An aspartate on a helix sits at the centre of an acidic patch on the target, an SgcJ/EcaC family oxidoreductase from Betaproteobacteria. The binder is a nanobody. All structures and binding effects here are computed, not measured.

Target: MSTDEEQIRALVEMWLSATAAGDVDTVLDLMAADAMFMSAGQPPMVGREAFARGLTKLLTDNVIRSVSDIQEIVVCGDLAYVRTKLAVTITSKHGKTPMLRNGDTMSILRREADGRWRLSRDANMLVVVA

Starting binder: QVQLQESGGGLVQPGGSLRLSCAASGRNFDTSGLGWFRQAPGKGREFVASIGGYTKKTDYTDSVKGRFTISRDNAKNTMYLQMNNLKPEDTATYYCARREGARLFRSVSDVDHWGQGTQVTVSS

Folding the sequences together gives this model.
């Protein structure tokens, strides 16, 4: 059996690889039904359906590749937080110049009733760098 | 724990229609990737159709596109395969399939739970 920290690292890795593969169903399965995503200058995005619409729209014309450098994982019972440095490359399927965004993120995870860790809250400070 | 039971198979003439059902038990049916495979005598199980857990995006093997429709009713824990314009080459044992994750799948190696199968025979 893996530890809570190992399970959370696996969740982060699966999120990045599923996003790169365009596998929206896997990404949605890694989050709570009421997960909230916060970015500077944007209203919060709440829930799997809202996230799925945004991600699917972006994936229509783009490929998303991300590299996450986990800075800390702190687990307390059924709650955890993860702080990362995240770099996201968004590459157009239509030959346009890739967009690079990077910055710090803070995520709150919760172990749900089925025993799985899921993303509950996410805040990012990503900015465009190229 | 997870149990899958197919129904709705039978004998039908070419050009006819059948609807297969897969009743499921166990947790997380409504978020699992689901699918249908079939096996003709002397062949391996081959992919027919799949449906995603959250997006409900569908995928089909080429030979059934436009003729078969996969669907799910999460309130009833049931998956369906509507088979129209059936051909003799569709004759097989049809198996419902479920994976532990939510994504679509095409390979038998992606399947975590199988049903027992239901026979579909297309003959004059």
């Amino acid at each position: 059996m893996s530890t809570d920290e190992e399970q959370i690292r696996a969740l982060v890795e699966m999120w990045l690889s599923a996003t790169a593969a365009g596998d929206v169903d896997t990404v949605l399965d890694l989050m709570a039904a009421d997960a909230m995503f916060m970015s500077a200058g944007q209203p919060p995005m709440v829930g799997r359906e809202a996230f799925a619409r945004g991600l699917t729209k972006l994936l229509t014309d783009n490929v998303i590749r991300s590299v996450s450098d986990i800075q800390e994982i702190v687990v307390c019972g059924d709650l955890a937080y993860v702080r990362t440095k995240l770099a996201v490359t968004i590459t157009s399927k239509h030959g346009k110049t890739p967009m690079l965004r990077n910055g710090d993120t803070m995520s709150i995870l919760r172990r749900e009733a089925d025993g799985r860790w899921r993303l509950s809250r996410d805040a990012n400070m990503l900015v465009v760098v190229a | 724990q997870v149990q899958l039971q197919e129904s709705g198979g039978g004998l039908v003439q070419p050009g006819g229609s059948l609807r297969l059902s897969c009743a499921a038990s166990g947790r997380n049916f409504d978020t699992s990737g689901l699918g249908w495979f079939r096996q003709a005598p002397g062949k391996g199980r081959e992919f027919v159709a799949s449906i995603g857990g959250y997006t409900k995006k569908t995928d089909y093997t080429d030979s059934v596109k436009g003729r078969f429709t996969i669907s799910r009713d999460n309130a009833k824990n049931t998956m369906y395969l509507q088979m129209n314009n059936l051909k003799p080459e569709d004759t097989a044992t049809y198996y419902c399939a479920r994976r532990e994750g939510a994504r679509l799948f095409r390979s038998v190696s992606d399947v975590d739970h199988w049903g027992q199968g239901t026979q579909v025979t297309v003959s004059s």

Numbering is sequential along each chain, not by an antibody scheme. The aspartate is target Asp25, hydrogen-bonded by binder Tyr54 and Thr55 in the CDR2 loop. In CDR3, binder Ala102 rests against target Asp25 and Asp29, and binder Arg103 against target Asp23. Each step edits the reference, the best binder so far.

## Step 1

Problem: Threonine 31 to glycine, glycine 52 to serine and glutamate 100 to glutamine: keep or toss?

Solution: Keep; predicted binding improves, and this becomes the reference. In CDR2, Ser52 hydrogen-bonds to target Asp25, which glycine only grazes. Position 31 still brushes target Asp29, position 100 has no lasting contact, and binder Arg103 gains a salt bridge to target Asp23. Binder Arg27 also meets target Ala113. The added hydroxyl and reduced negative charge plausibly suit an acidic site, but no edit is isolated.

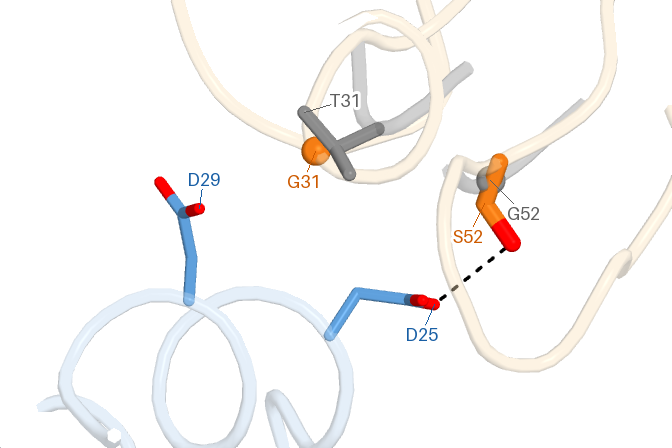
Glycine 52 to serine and threonine 31 to glycine near target Asp25 and Asp29, with old side chains gray, new ones orange and target residues blue. Each close-up shows one of several predicted models, with close polar atoms joined by dashes; some don't hold up in repeat predictions, and the text doesn't count them.

## Step 2

Problem: Is asparagine 28 to arginine a help, a hindrance or neither?

Solution: A predicted help, and it carries forward. This CDR1 position loses faint contacts with target Asp114 and Arg118, while binder Arg27 leaves target Ala113. The contacts do not explain the gain, though long-range attraction to the acidic patch might.

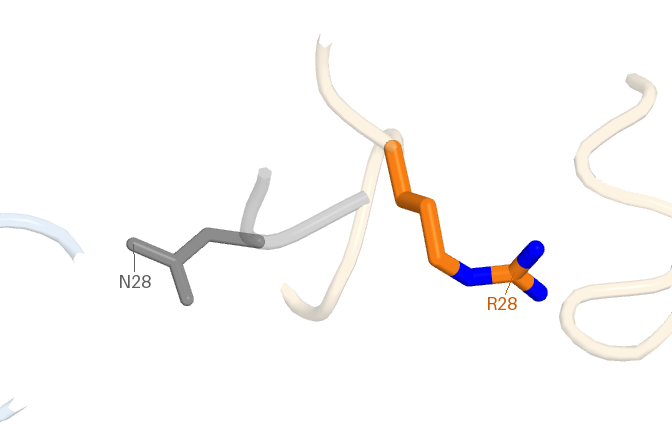
Asparagine 28 to arginine, with the old binder overlaid on the new pose and no target residue close enough to draw.

## Step 3

Problem: What would you anticipate from glycine 31 to threonine, glycine 101 to arginine and aspartate 110 to serine?

Solution: A steep predicted decline, so the reference stands. In CDR3, a glycine skimming target Asp29 becomes a positive charge near target Arg116, suggesting repulsion. Binder Thr31 only grazes target Arg48, and position 110 remains out of contact.

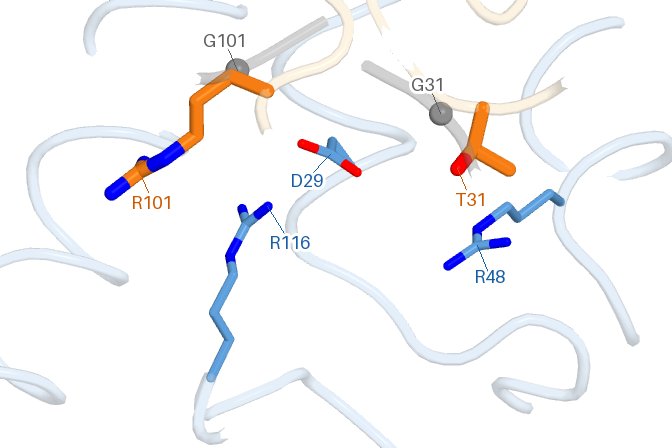
Glycine 101 to arginine and glycine 31 to threonine, with target Asp29, Arg48 and Arg116.

## Step 4

Problem: Glycine 53 to leucine and threonine 55 to serine: keep or toss?

Solution: Toss; modelled binding worsens greatly, and the pose changes. Binder Gly53 lightly touches target Asp25, whereas leucine lies against Arg48 and Glu49. Serine preserves threonine's hydrogen bonds to target Asp25 but loses its contact with Val24. Added bulk or the missing methyl could be responsible.

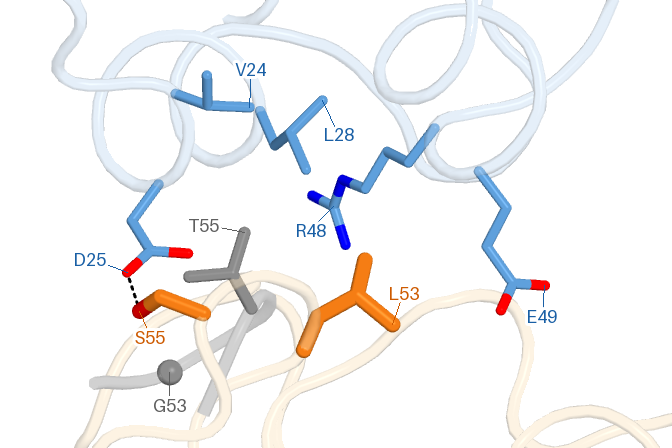
Threonine 55 to serine and glycine 53 to leucine, with target Val24, Asp25, Arg48 and Glu49.

## Step 5

Problem: What is your verdict on tyrosine 54 to asparagine with glycine 101 to lysine?

Solution: A major predicted hindrance, leaving no reliable pose. Binder Tyr54 lies across target Asp25, Leu28, Asp29 and Arg48 and hydrogen-bonds to Asp29. Asparagine is probably too small to cover that surface, and lysine may be repelled by target Arg116.

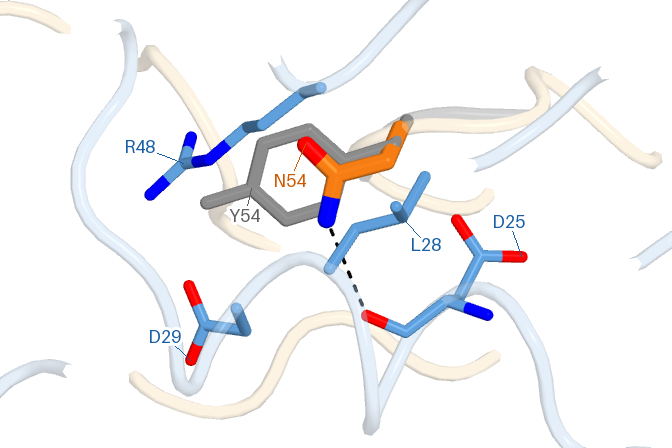
Tyrosine 54 to asparagine, with target Asp25, Leu28, Asp29 and Arg48.

## Step 6

Problem: What do you expect from serine 52 to arginine, tyrosine 54 to phenylalanine and lysine 56 to tyrosine?

Solution: A large computed decline, with the binder's placement uncertain. These CDR2 edits remove hydroxyls suited to target Asp25 and Asp29, plus a positive charge beside Asp25. Any of these losses could matter.

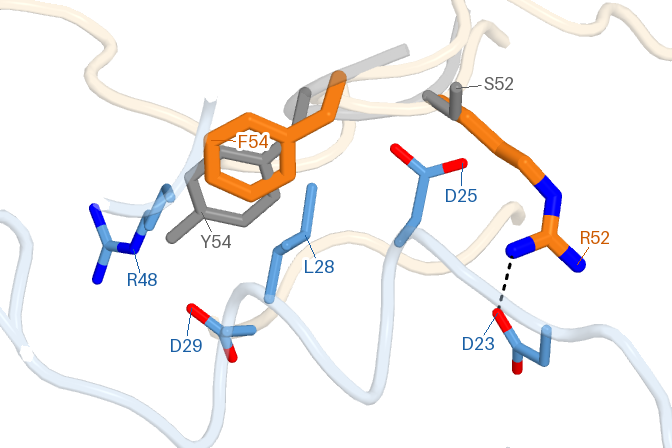
Tyrosine 54 to phenylalanine and serine 52 to arginine, with target Asp23, Asp25 and Asp29.

## Step 7

Problem: Serine 52 to arginine and arginine 103 to histidine: keep or toss?

Solution: Toss; predicted binding is far worse, without a trustworthy pose. Despite its complementary charge, arginine may not fit where serine bonds to target Asp25. Histidine, mostly neutral, also gives up a positive charge near target Asp23.

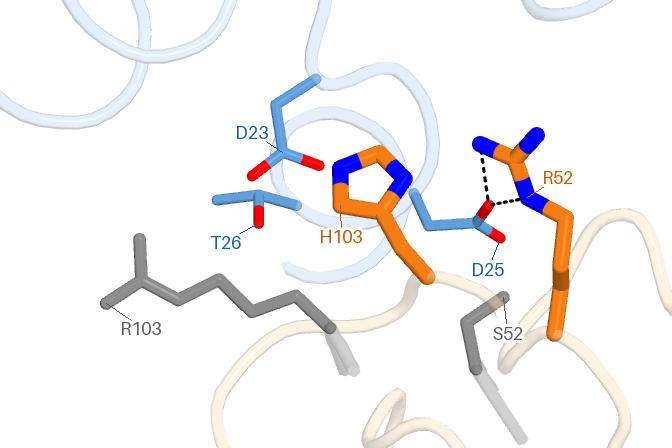
Serine 52 to arginine and arginine 103 to histidine, with target Asp23, Asp25 and Thr26.

## Step 8

Problem: Do tyrosine 54 to methionine, threonine 55 to asparagine and glycine 101 to serine help or hinder?

Solution: They severely hinder modelled binding, and no clear pose emerges. Methionine lacks tyrosine's ring and hydroxyl, and asparagine lacks threonine's methyl for target Val24. Disturbing both central residues is a likely cause, though serine near target Asp29 may contribute.

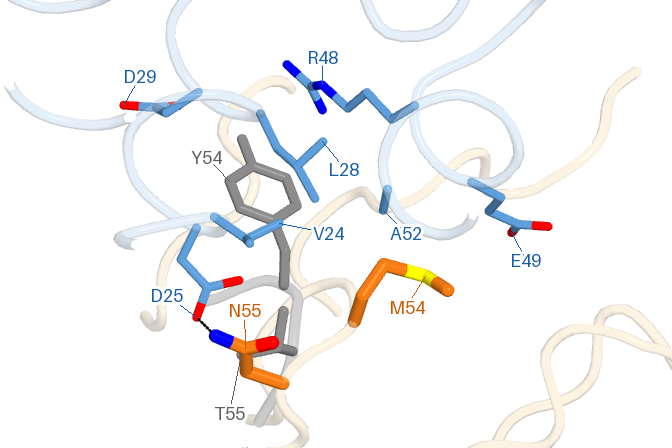
Tyrosine 54 to methionine and threonine 55 to asparagine, with target Val24, Asp25, Asp29 and Arg48.

## Step 9

Problem: If you try threonine 55 to lysine and alanine 102 to lysine, what follows?

Solution: A sharp predicted decline, with no dependable pose. Both original residues are compact and sit directly against target Asp25. Long lysines may crowd it more than their charge can repay.

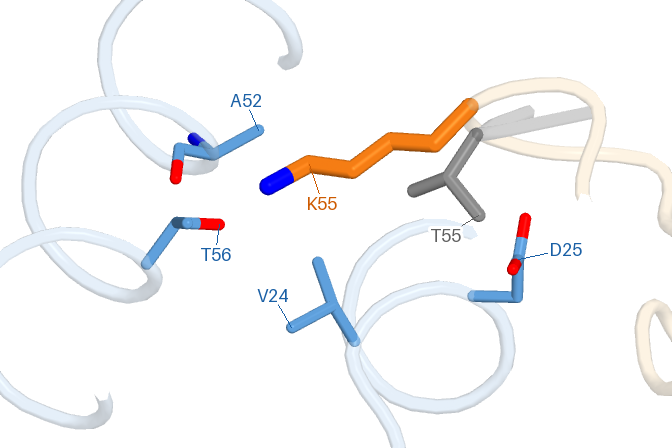
Threonine 55 to lysine, overlaid on the reference pose, with target Val24, Asp25, Ala52 and Thr56.

## Step 10

Problem: Arginine 27 to proline, tyrosine 54 to histidine and arginine 103 to tyrosine: keep or toss?

Solution: Toss; computed binding worsens greatly. Yet histidine reproduces tyrosine's contacts, binder Tyr103 rests on target Asp23, and proline loses only a glancing touch on target Asp114. The contacts explain little; losing two positive charges or stiffening CDR1 may matter.

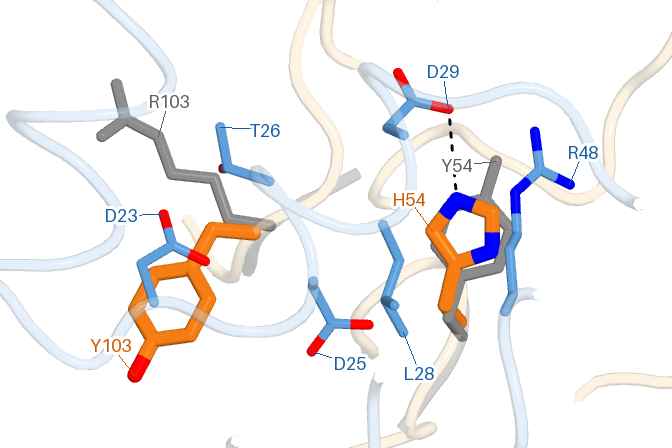
Tyrosine 54 to histidine and arginine 103 to tyrosine, with target Asp23, Asp25, Asp29 and Arg48.

## Step 11

Problem: Are arginine 27 to histidine, serine 52 to asparagine and arginine 103 to glutamine a help or a hindrance?

Solution: A serious predicted hindrance, and the pose is unresolved. The binder loses positive charges near target Asp114 and Asp23, and asparagine may be too large to copy serine's bond to target Asp25.

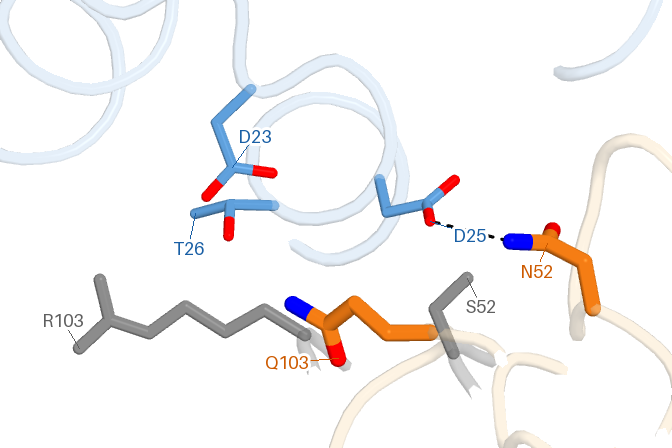
Arginine 103 to glutamine and serine 52 to asparagine, with target Asp23, Asp25 and Thr26.

## Step 12

Problem: What would you anticipate from glycine 33 to alanine and arginine 99 to serine?

Solution: A predicted improvement, and both edits join the reference. Neither position, in CDR1 and CDR3 respectively, consistently touches the target before or after. The contacts offer no explanation; an effect on loop shape is possible.

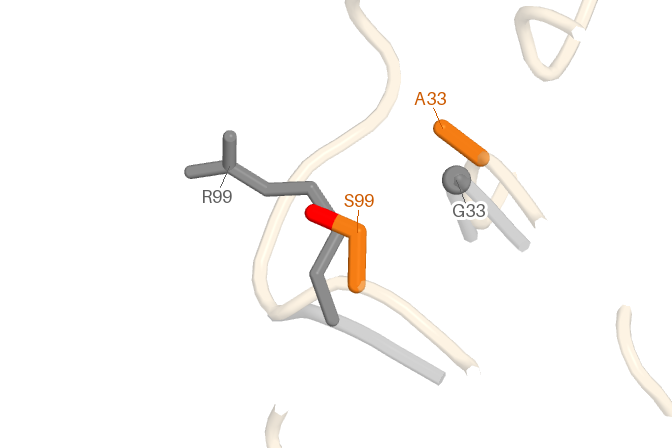
Glycine 33 to alanine and arginine 99 to serine, with no target residue close enough to draw.

## Step 13

Problem: Serine 52 to leucine, tyrosine 54 to valine and lysine 57 to aspartate: keep or toss?

Solution: Toss; expected binding falls steeply, with no convincing pose. Leucine and valine side chains cannot hydrogen-bond to target Asp25 and Asp29. Reversing the charge beside target Gly22 may add repulsion from the acidic patch.

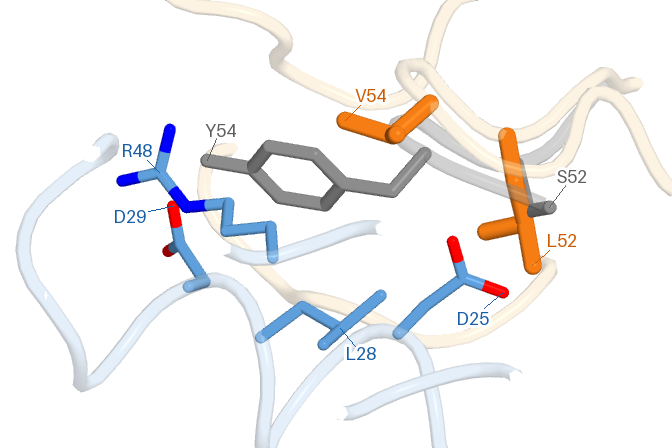
Tyrosine 54 to valine and serine 52 to leucine, overlaid on the reference pose, with target Asp25, Leu28, Asp29 and Arg48.

## Step 14

Problem: What is your verdict on glycine 53 to arginine with tyrosine 54 to lysine?

Solution: A large predicted hindrance; the binder cannot be placed reliably. Two added positive charges apparently do not compensate for losing the ring and putting bulk beside target Asp25.

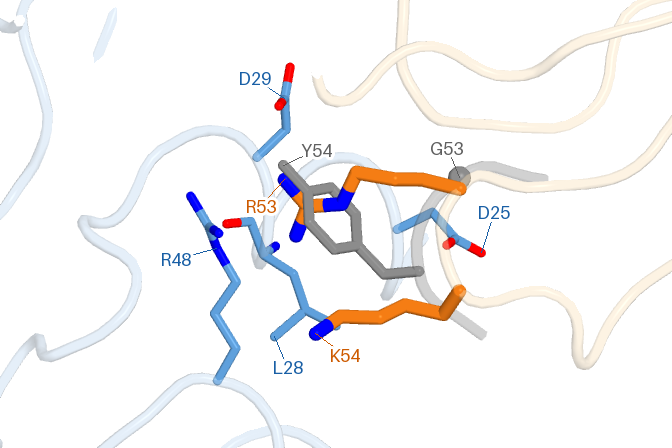
Tyrosine 54 to lysine and glycine 53 to arginine, overlaid on the reference pose, with target Asp25, Leu28, Asp29 and Arg48.

## Step 15

Problem: What do you expect from arginine 103 to glutamate?

Solution: A decline in modelled binding, so arginine stays. Glutamate still lies against target Asp23 but brings negative charge close to both it and Asp25. With only one edit, repulsion is a well-supported inference.

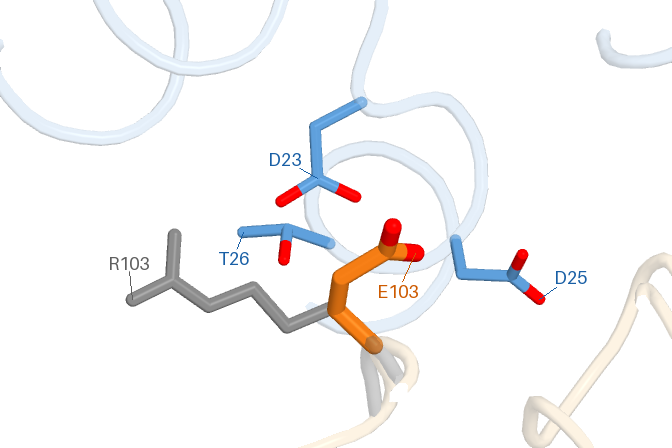
Arginine 103 to glutamate, with target Asp23, Asp25 and Thr26.

## Step 16

Problem: Tyrosine 54 to leucine, lysine 57 to threonine and arginine 103 to tyrosine: keep or toss?

Solution: Toss; predicted binding is much worse, and the pose is in doubt. Leucine offers target Asp29 no side-chain hydrogen bond, and losing positive charges near target Gly22 and Asp23 may compound that.

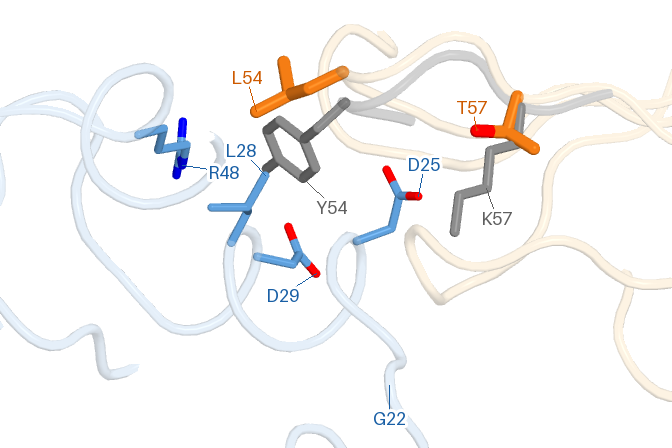
Tyrosine 54 to leucine and lysine 57 to threonine, overlaid on the reference pose, with target Gly22, Asp25 and Asp29.

## Step 17

Problem: Is threonine 58 to lysine a help, a hindrance or neither?

Solution: Neither, really; computed binding is about the same, and the reference stands. Neither side chain at this CDR2 position holds a target contact, suggesting that extra positive charge is not useful everywhere.

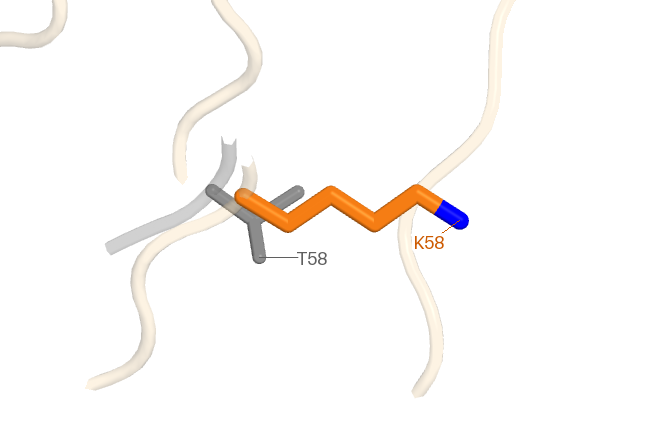
Threonine 58 to lysine, with no target residue close enough to draw.

## Step 18

Problem: What would you anticipate from arginine 27 to lysine, serine 52 to asparagine and lysine 57 to glutamine?

Solution: A large predicted decline, with no settled pose. Lysine preserves the charge near target Asp114, but glutamine removes one near Gly22, and asparagine may again fit poorly against Asp25. Their effects cannot be separated.

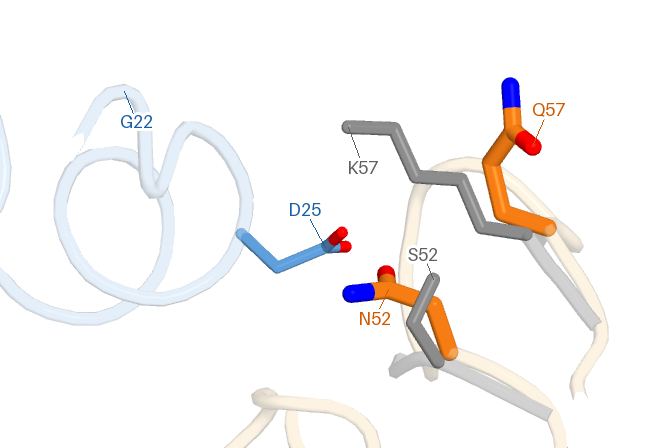
Serine 52 to asparagine and lysine 57 to glutamine, overlaid on the reference pose, with target Gly22 and Asp25.

## What the target wants

The best design is the reference from step 12, which also carries the edits of steps 1 and 2. Its interface is confidently modelled, and its predicted binding is far better than the starting binder's.

Final binder: QVQLQESGGGLVQPGGSLRLSCAASGRRFDGSALGWFRQAPGKGREFVASISGYTKKTDYTDSVKGRFTISRDNAKNTMYLQMNNLKPEDTATYYCARSQGARLFRSVSDVDHWGQGTQVTVSS

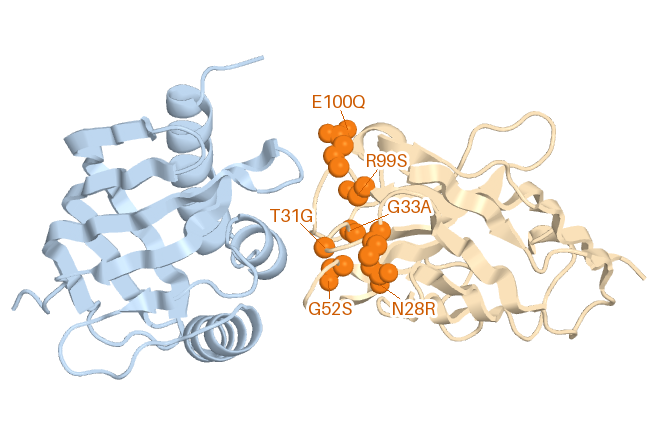
The final complex, with the target pale blue, the binder pale orange and side chains that differ from the start as orange spheres.

The predictions favor compact hydrogen-bond donors around target Asp25: binder Ser52, and Thr55, which also covers target Val24. At binder position 54 they favor tyrosine, whose ring and hydroxyl suit the surface formed by target Asp25, Leu28, Asp29 and Arg48. A small Ala102 and a positive Arg103 complete the binder's interface, the latter beside target Asp23.

They disfavor negative charge at binder position 103. They also disfavor designs that enlarge positions 52, 53, 55 or 102, replace Tyr54, or put positive charge at 101, although that evidence comes from combined edits. Even on this acidic patch, positive charge appears to help only where it fits.